# Substitutions in a minibinder against MraZ

The target is the bacterial transcriptional regulator MraZ.

Target sequence: MLLGNYQAKINYKGRTAVPSKYRRELTKNVVVGQWYENCLVIISQQQWQKLLKGIEEKPFITAPSRDTDRFLVGGAFEIELDSQGRLVIPPSLRQYAGLKEEVVFVGLLNRVEIWDKANWDKHQKYLDEHAEEIAERLNKVGEKKA

Starting binder: YDPFRDATLALSLLAHRALRKGNRRRFLRLFRRYLRRNGFPPEMFMDEEALAAAGDYDDADADPFADDDDDDQ

All structures and outcomes here come from computational prediction of the binding interface, not from measurement.

## P to L at position 3, G to M at 39, D to Q at 63

Binder P3 rests against target I61, while G39 grazes target F60 and I61, and D63 grazes target N139. How does this variant compare with its parent, the starting design?

Result: It underperforms badly in silico, with no reliable binding pose. No single substitution can be blamed. The parent stays, as it does unless a variant outperforms it.

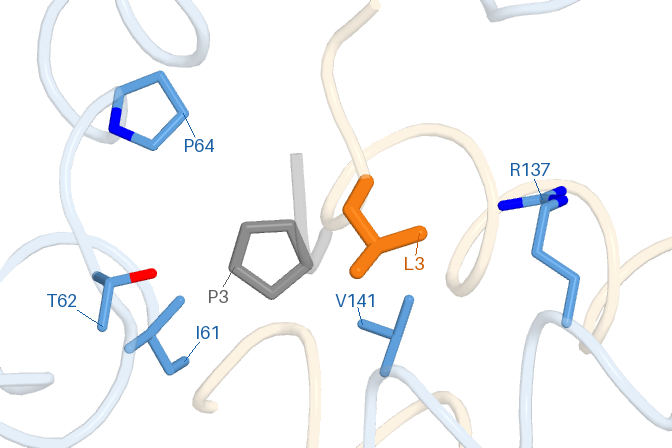
P to L at position 3, overlaid on the parent's pose, with the old side chain gray, the new orange, and target residues including I61 and P64 blue. In every panel, a dashed line is a polar contact in that particular model; the discussion ignores those that don't recur across predictions.

## F to L at position 4, R to Q at 24, M to V at 44

Binder F4 contacts target W35, Y36, L51, I55, T68 and L72, and R24 meets target L3. Binder M44 touches target L51, G54 and I55, its backbone hydrogen-bonding to N110. What do smaller residues do?

Result: Predicted binding is about unchanged, and the parent stays. L4 keeps target W35 and Y36, Q24 keeps L3, and V44 keeps L51 and the backbone bond. A new hydrogen bond from binder T8 to target W35 may offset lost packing.

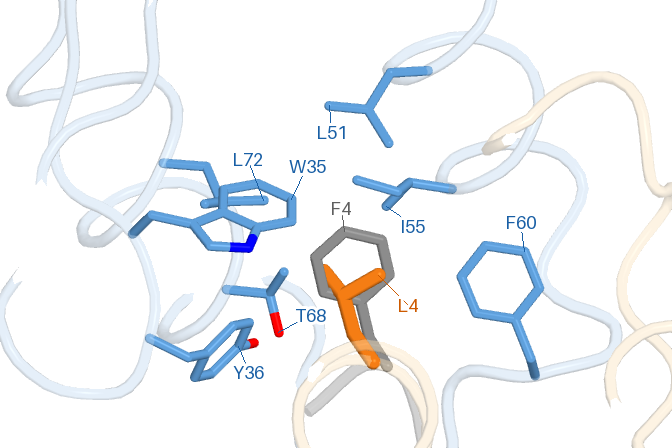
F to L at position 4, near target W35, Y36 and L51.

## R to E at position 5, A to P at 10, Y to L at 34

Binder R5 lies against target Y36 and forms a salt bridge with E37. Binder A10 and Y34 skim target L138. What happens to predicted binding?

Result: It weakens greatly, and no dependable pose emerges. E5 may repel target E37, and proline may disrupt the first helix, but neither effect is isolated.

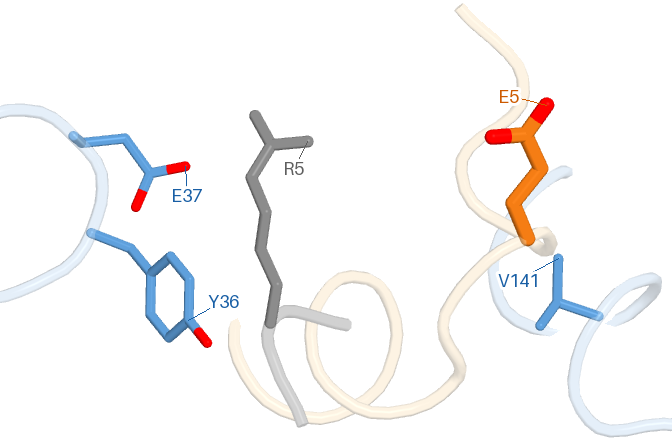
R to E at position 5, overlaid on the parent's pose near target Y36 and E37.

## F to M at position 4

Binder F4 sits among target W35, Y36, L51, I55, T68 and L72. How does a flexible chain compare with the ring?

Result: The variant outperforms in silico and becomes the parent. M4 contacts target Y36, I55 and I61. Binder T8 trades packing against target W35 for a hydrogen bond, while binder D2 loses its bond to target Y36. Methionine may adapt better to this hydrophobic patch.

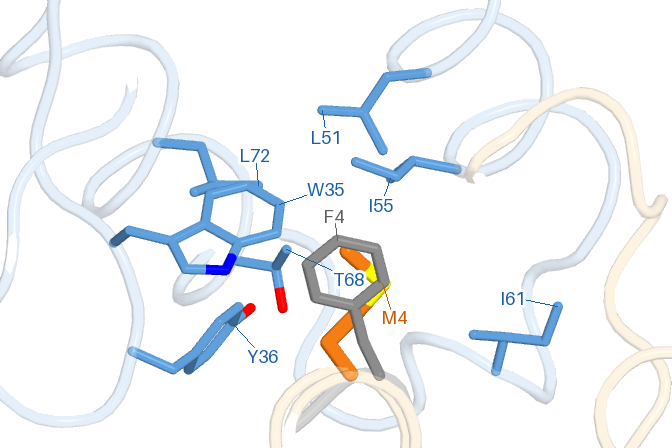
F to M at position 4, near target Y36, I55 and I61.

## R to N at position 5, F to M at 27, R to F at 37

Binder R5 pairs with target E37, F27 contacts target L109, and R37 hydrogen-bonds to target N139. How does replacing them fare?

Result: A much weaker binder is expected, and its placement is uncertain. Losing either arginine's polar interaction could contribute, as could losing the ring.

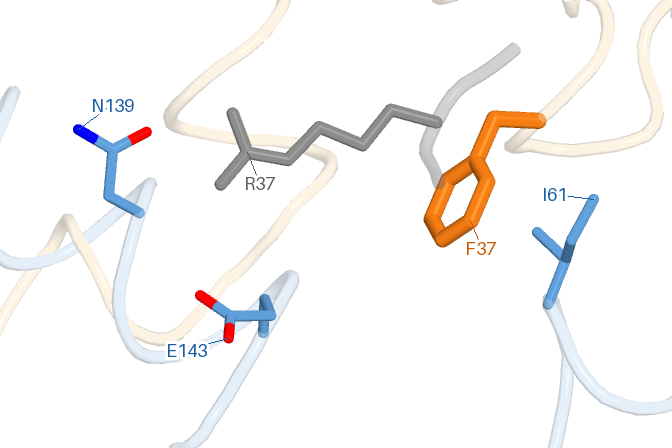
R to F at position 37, overlaid on the parent's pose near target N139 and E143.

## R to K at position 5, F to E at 40, M to I at 46

Binder R5 bridges to target E37, F40 leans on target I61, and M46 brushes target L109 and N110. What is the combined effect?

Result: The variant heavily underperforms in silico, without a credible pose. Lysine preserves the charge, so arginine's shape may matter, or the loop substitutions may be responsible, particularly glutamate beside hydrophobic target I61.

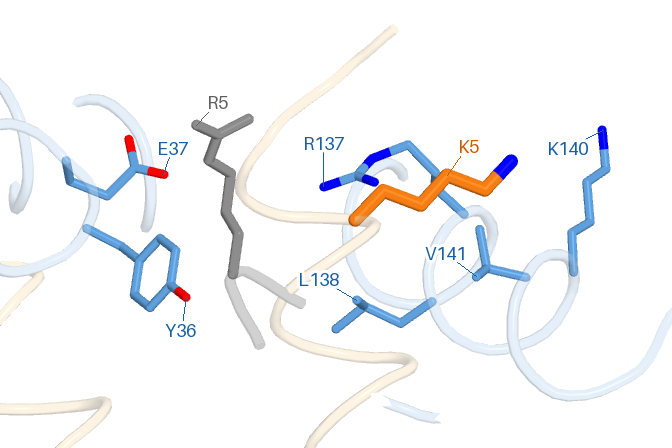
R to K at position 5, overlaid on the parent's pose near target Y36 and E37.

## R to A at position 5, M to E at 44, D to N at 47

Binder R5 pairs with target E37, and M44 covers target G54 and I55. Binder D47 hydrogen-bonds to target M1's backbone, near the like-charged E25. What does redistributing charge do?

Result: It is predicted to weaken binding severely, leaving no trustworthy pose. Any relief of repulsion is probably outweighed by the lost salt bridge or the charge at 44.

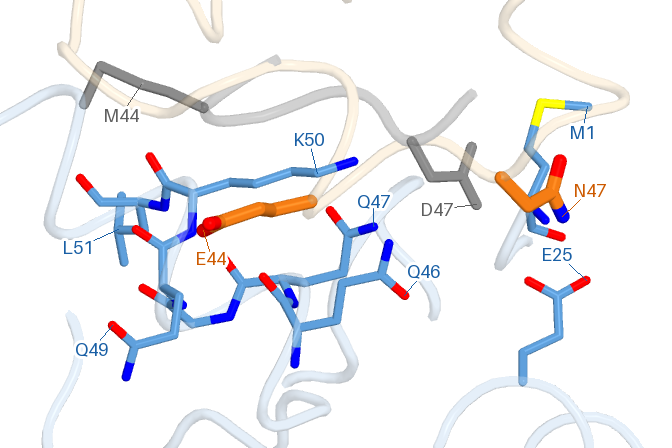
M to E at position 44 and D to N at 47, overlaid on the parent's pose with target M1, E25 and L51.

## P to A at position 3, G to R at 39, F to Y at 40

Binder P3 and F40 both contact target I61, and G39 grazes target K58 and I61. How does this cluster respond?

Result: The variant underperforms by a wide margin in silico. A3 only brushes target T62, R39 grazes I61, and Y40 settles against K58. Reduced packing around target I61 is a plausible cause.

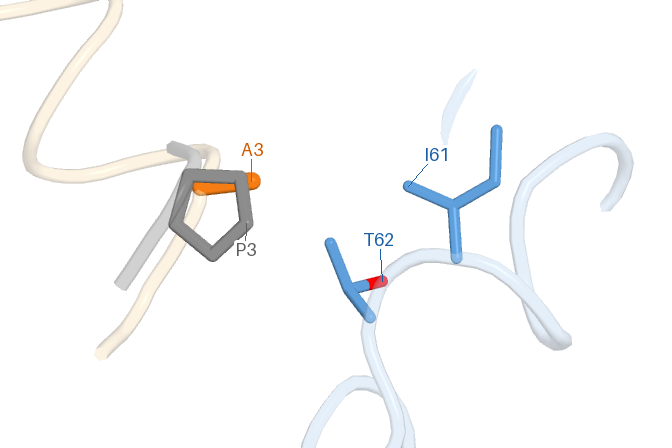
P to A at position 3, near target I61 and T62.

## M to Q at position 44

Binder M44 lies over target G54 and I55, with a backbone hydrogen bond to N110. Does a polar residue of similar size serve?

Result: Binding is predicted to weaken sharply, and no reliable pose remains. Since valine was tolerated in an earlier combination, this site appears to need hydrophobic character more than length.

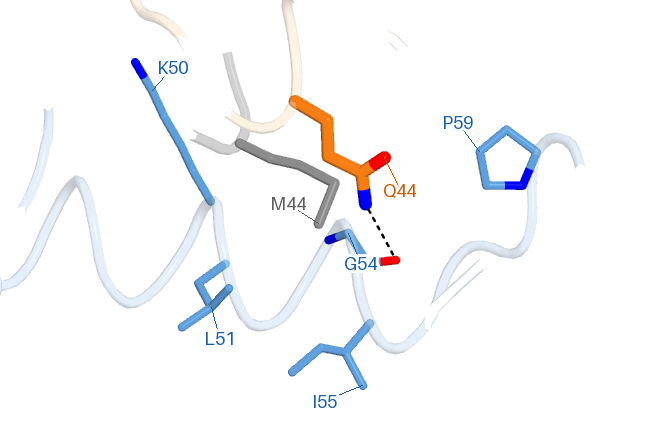
M to Q at position 44, near target L51, G54 and I55.

## L to N at position 30

Binder L30, in the second helix, has no persistent target contact. What does a polar residue do here?

Result: The variant performs about the same in silico and is not kept. N30 also lacks a persistent contact, which probably explains the tolerance.

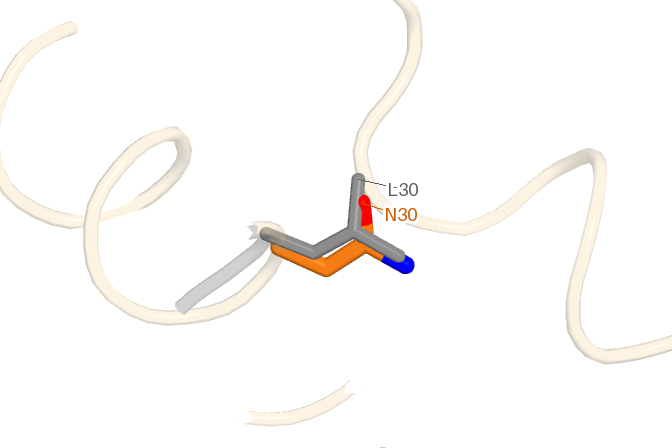
L to N at position 30, with no target residue close enough to draw.

## M to Y at position 4, R to Y at 5, F to N at 40

Binder M4 touches target Y36, I55 and I61, R5 engages target Y36 and E37, and F40 meets target I61. How do the replacements compare?

Result: A far weaker binder is expected, with no convincing pose. Y5 cannot form a salt bridge, N40 offers little hydrophobic surface, and Y4 may fit poorly; their shares are unknown.

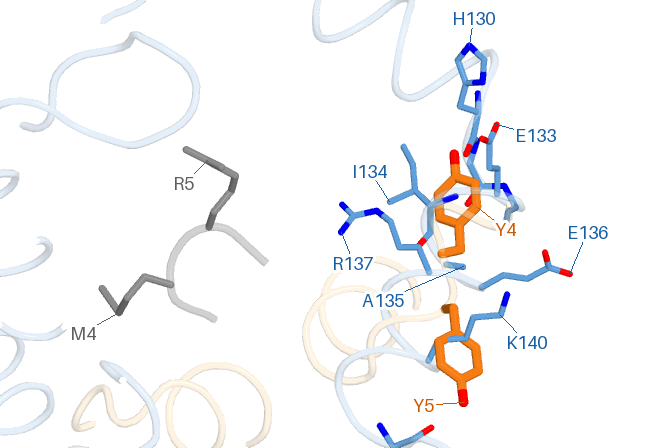
M to Y at position 4 and R to Y at 5, overlaid on the parent's pose with target I134 and R137.

## M to N at position 46

Binder M46, in a loop, lightly touches target L109 and N110. Does its identity matter?

Result: The variant greatly underperforms in silico and cannot be placed reliably. Such light contacts do not explain this; methionine might support the binder's own loop.

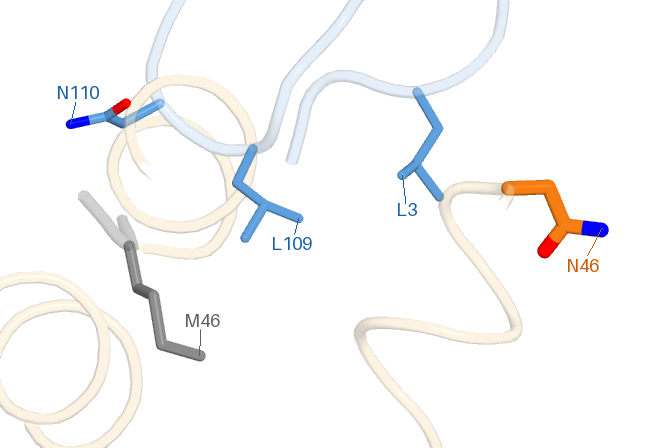
M to N at position 46, overlaid on the parent's pose near target L109 and N110.

## L to Q at position 11

Binder L11, in the first helix, nestles against target L108 and L109. What follows from introducing an amide?

Result: Predicted binding is much weaker, and the pose is unresolved. Burying an amide against leucines probably costs hydrogen bonds to water without replacing them.

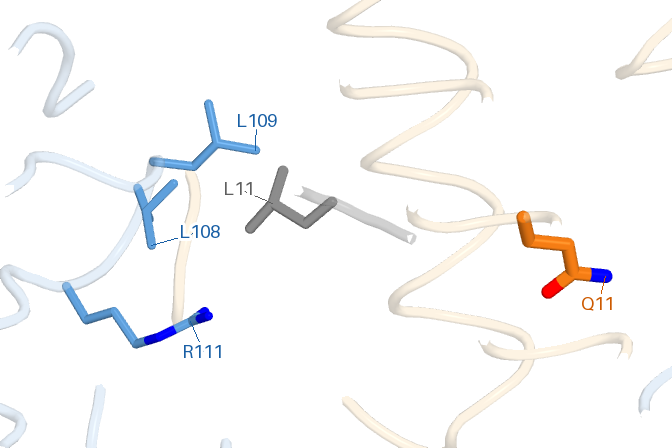
L to Q at position 11, overlaid on the parent's pose near target L108 and L109.

## P to A at position 3, L to E at 11, F to A at 27

Binder P3 contacts target I61, while L11 and F27 share the target's L108–L109 patch. Is a stronger or weaker binder expected?

Result: A far weaker one is expected, lacking a dependable pose. This fits the glutamine result at 11, although both alanines may also remove useful packing.

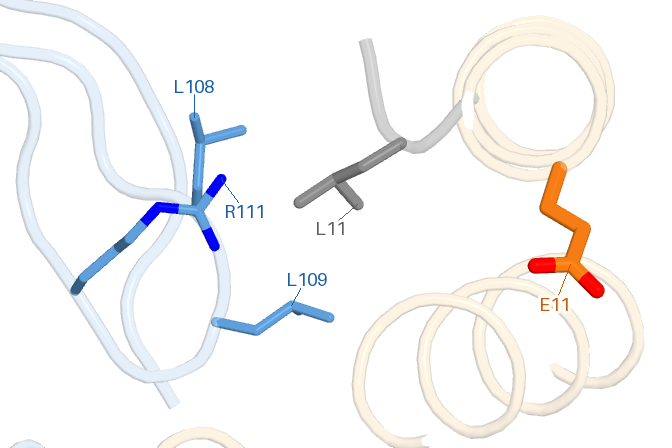
L to E at position 11, overlaid on the parent's pose near target L108, L109 and R111.

## R to Y at position 5, R to M at 24, L to N at 28

Binder R5 pairs with target E37, R24 touches target M1 and L3, and L28 touches target M1 and L109. How does this variant fare?

Result: It underperforms severely in silico, with no settled placement. Losing the salt bridge or making position 28 polar could each account for this.

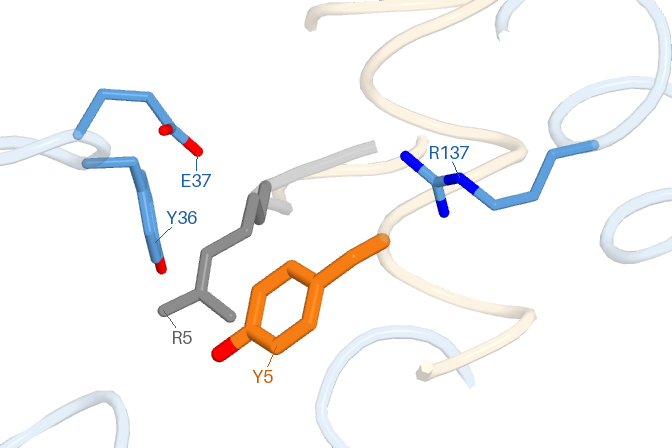
R to Y at position 5, overlaid on the parent's pose near target Y36, E37 and R137.

## P to V at position 3, L to A at 28, A to L at 50

Binder P3 meets target I61, L28 meets target M1 and L109, and A50 meets target M1. What does swapping among nonpolar residues do?

Result: It is predicted to weaken binding greatly, and no credible pose results. Shape may matter: A28 could leave a gap, L50 could crowd target M1, and V3 lacks proline's rigidity.

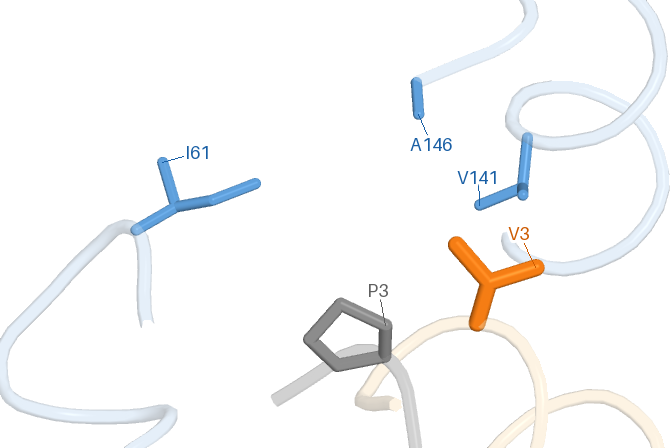
P to V at position 3, near target I61 and V141.

## Y to S at position 1, R to V at 24, A to E at 53

In the parent, Y1 and A53 have no lasting target contact, while R24 rests on target M1 and L3. What is the predicted effect?

Result: The substitutions are predicted to strengthen binding, and all are carried forward. S1 and E53 make no lasting contact, and V24 only grazes target M1 and L3, so the contacts do not explain the gain.

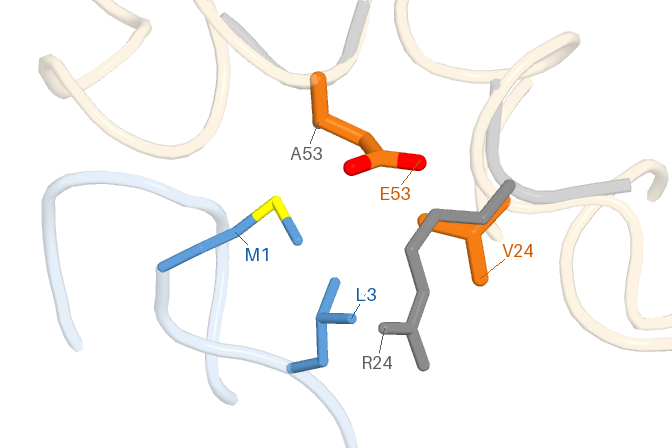
R to V at position 24 and A to E at 53, with target M1 and L3.

## T to N at position 8

Binder T8 hydrogen-bonds to target W35 and lies against Y36. How does asparagine compare?

Result: Predicted binding is essentially level, so T8 stays. N8 keeps these contacts and adds a hydrogen bond to target R111, whose benefit may be cancelled by the cost of shedding water.

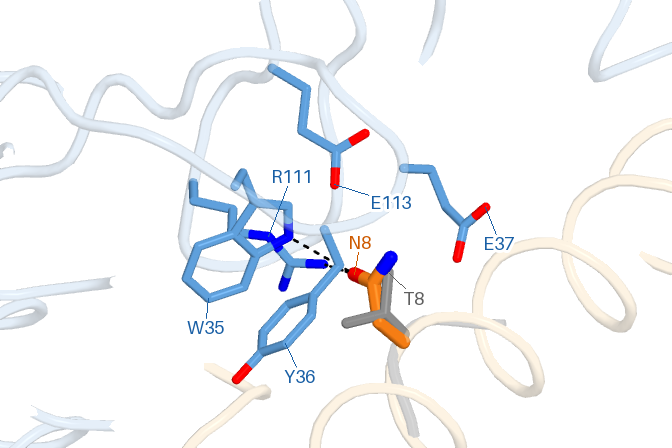
T to N at position 8, near target W35, Y36 and R111.

## The final design and what MraZ wants

The best design carries Y to S at position 1, F to M at 4, R to V at 24 and A to E at 53. It far outperforms the start in silico, and its interface is confidently predicted.

Final binder: SDPMRDATLALSLLAHRALRKGNVRRFLRLFRRYLRRNGFPPEMFMDEEALAEAGDYDDADADPFADDDDDDQ

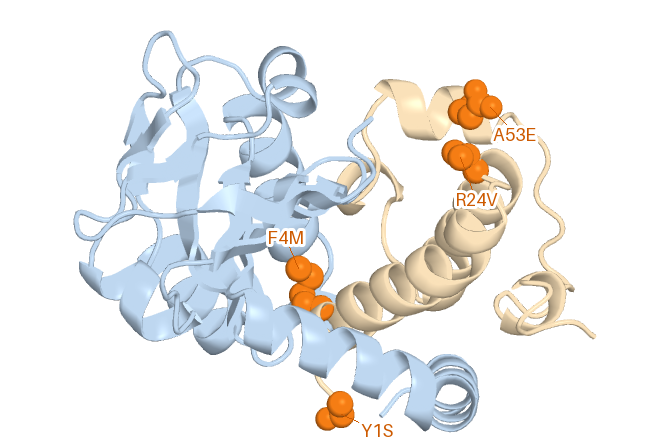
The final complex, with the target pale blue, the binder pale orange, and side chains that differ from the start as orange spheres.

The predictions favor hydrophobic side chains on two target patches. Around target Y36, I55 and I61, they prefer methionine to phenylalanine at binder position 4, and favor a nonpolar residue at 44. Against target L108 and L109, they favor leucine over a polar residue at binder position 11. Binder P3 and F40 on the first patch, and F27 and L28 on the second, also look worth keeping, though they change only in combinations.

Among polar contacts, the predictions favor keeping binder R5 beside target E37: every variant replacing it does far worse, although none isolates it. Binder position 8 accepts threonine or asparagine as a partner for target W35. Binder D6, L9, L13 and H16 line the target's helical stretch from Q124 to L138, but their preferences are untested.

The predictions argue against polar substitutions at binder positions 11, 44 and 46, where a single amide is enough to lose a reliable pose. Positions 1, 24, 30 and 53 appear to leave more room for change.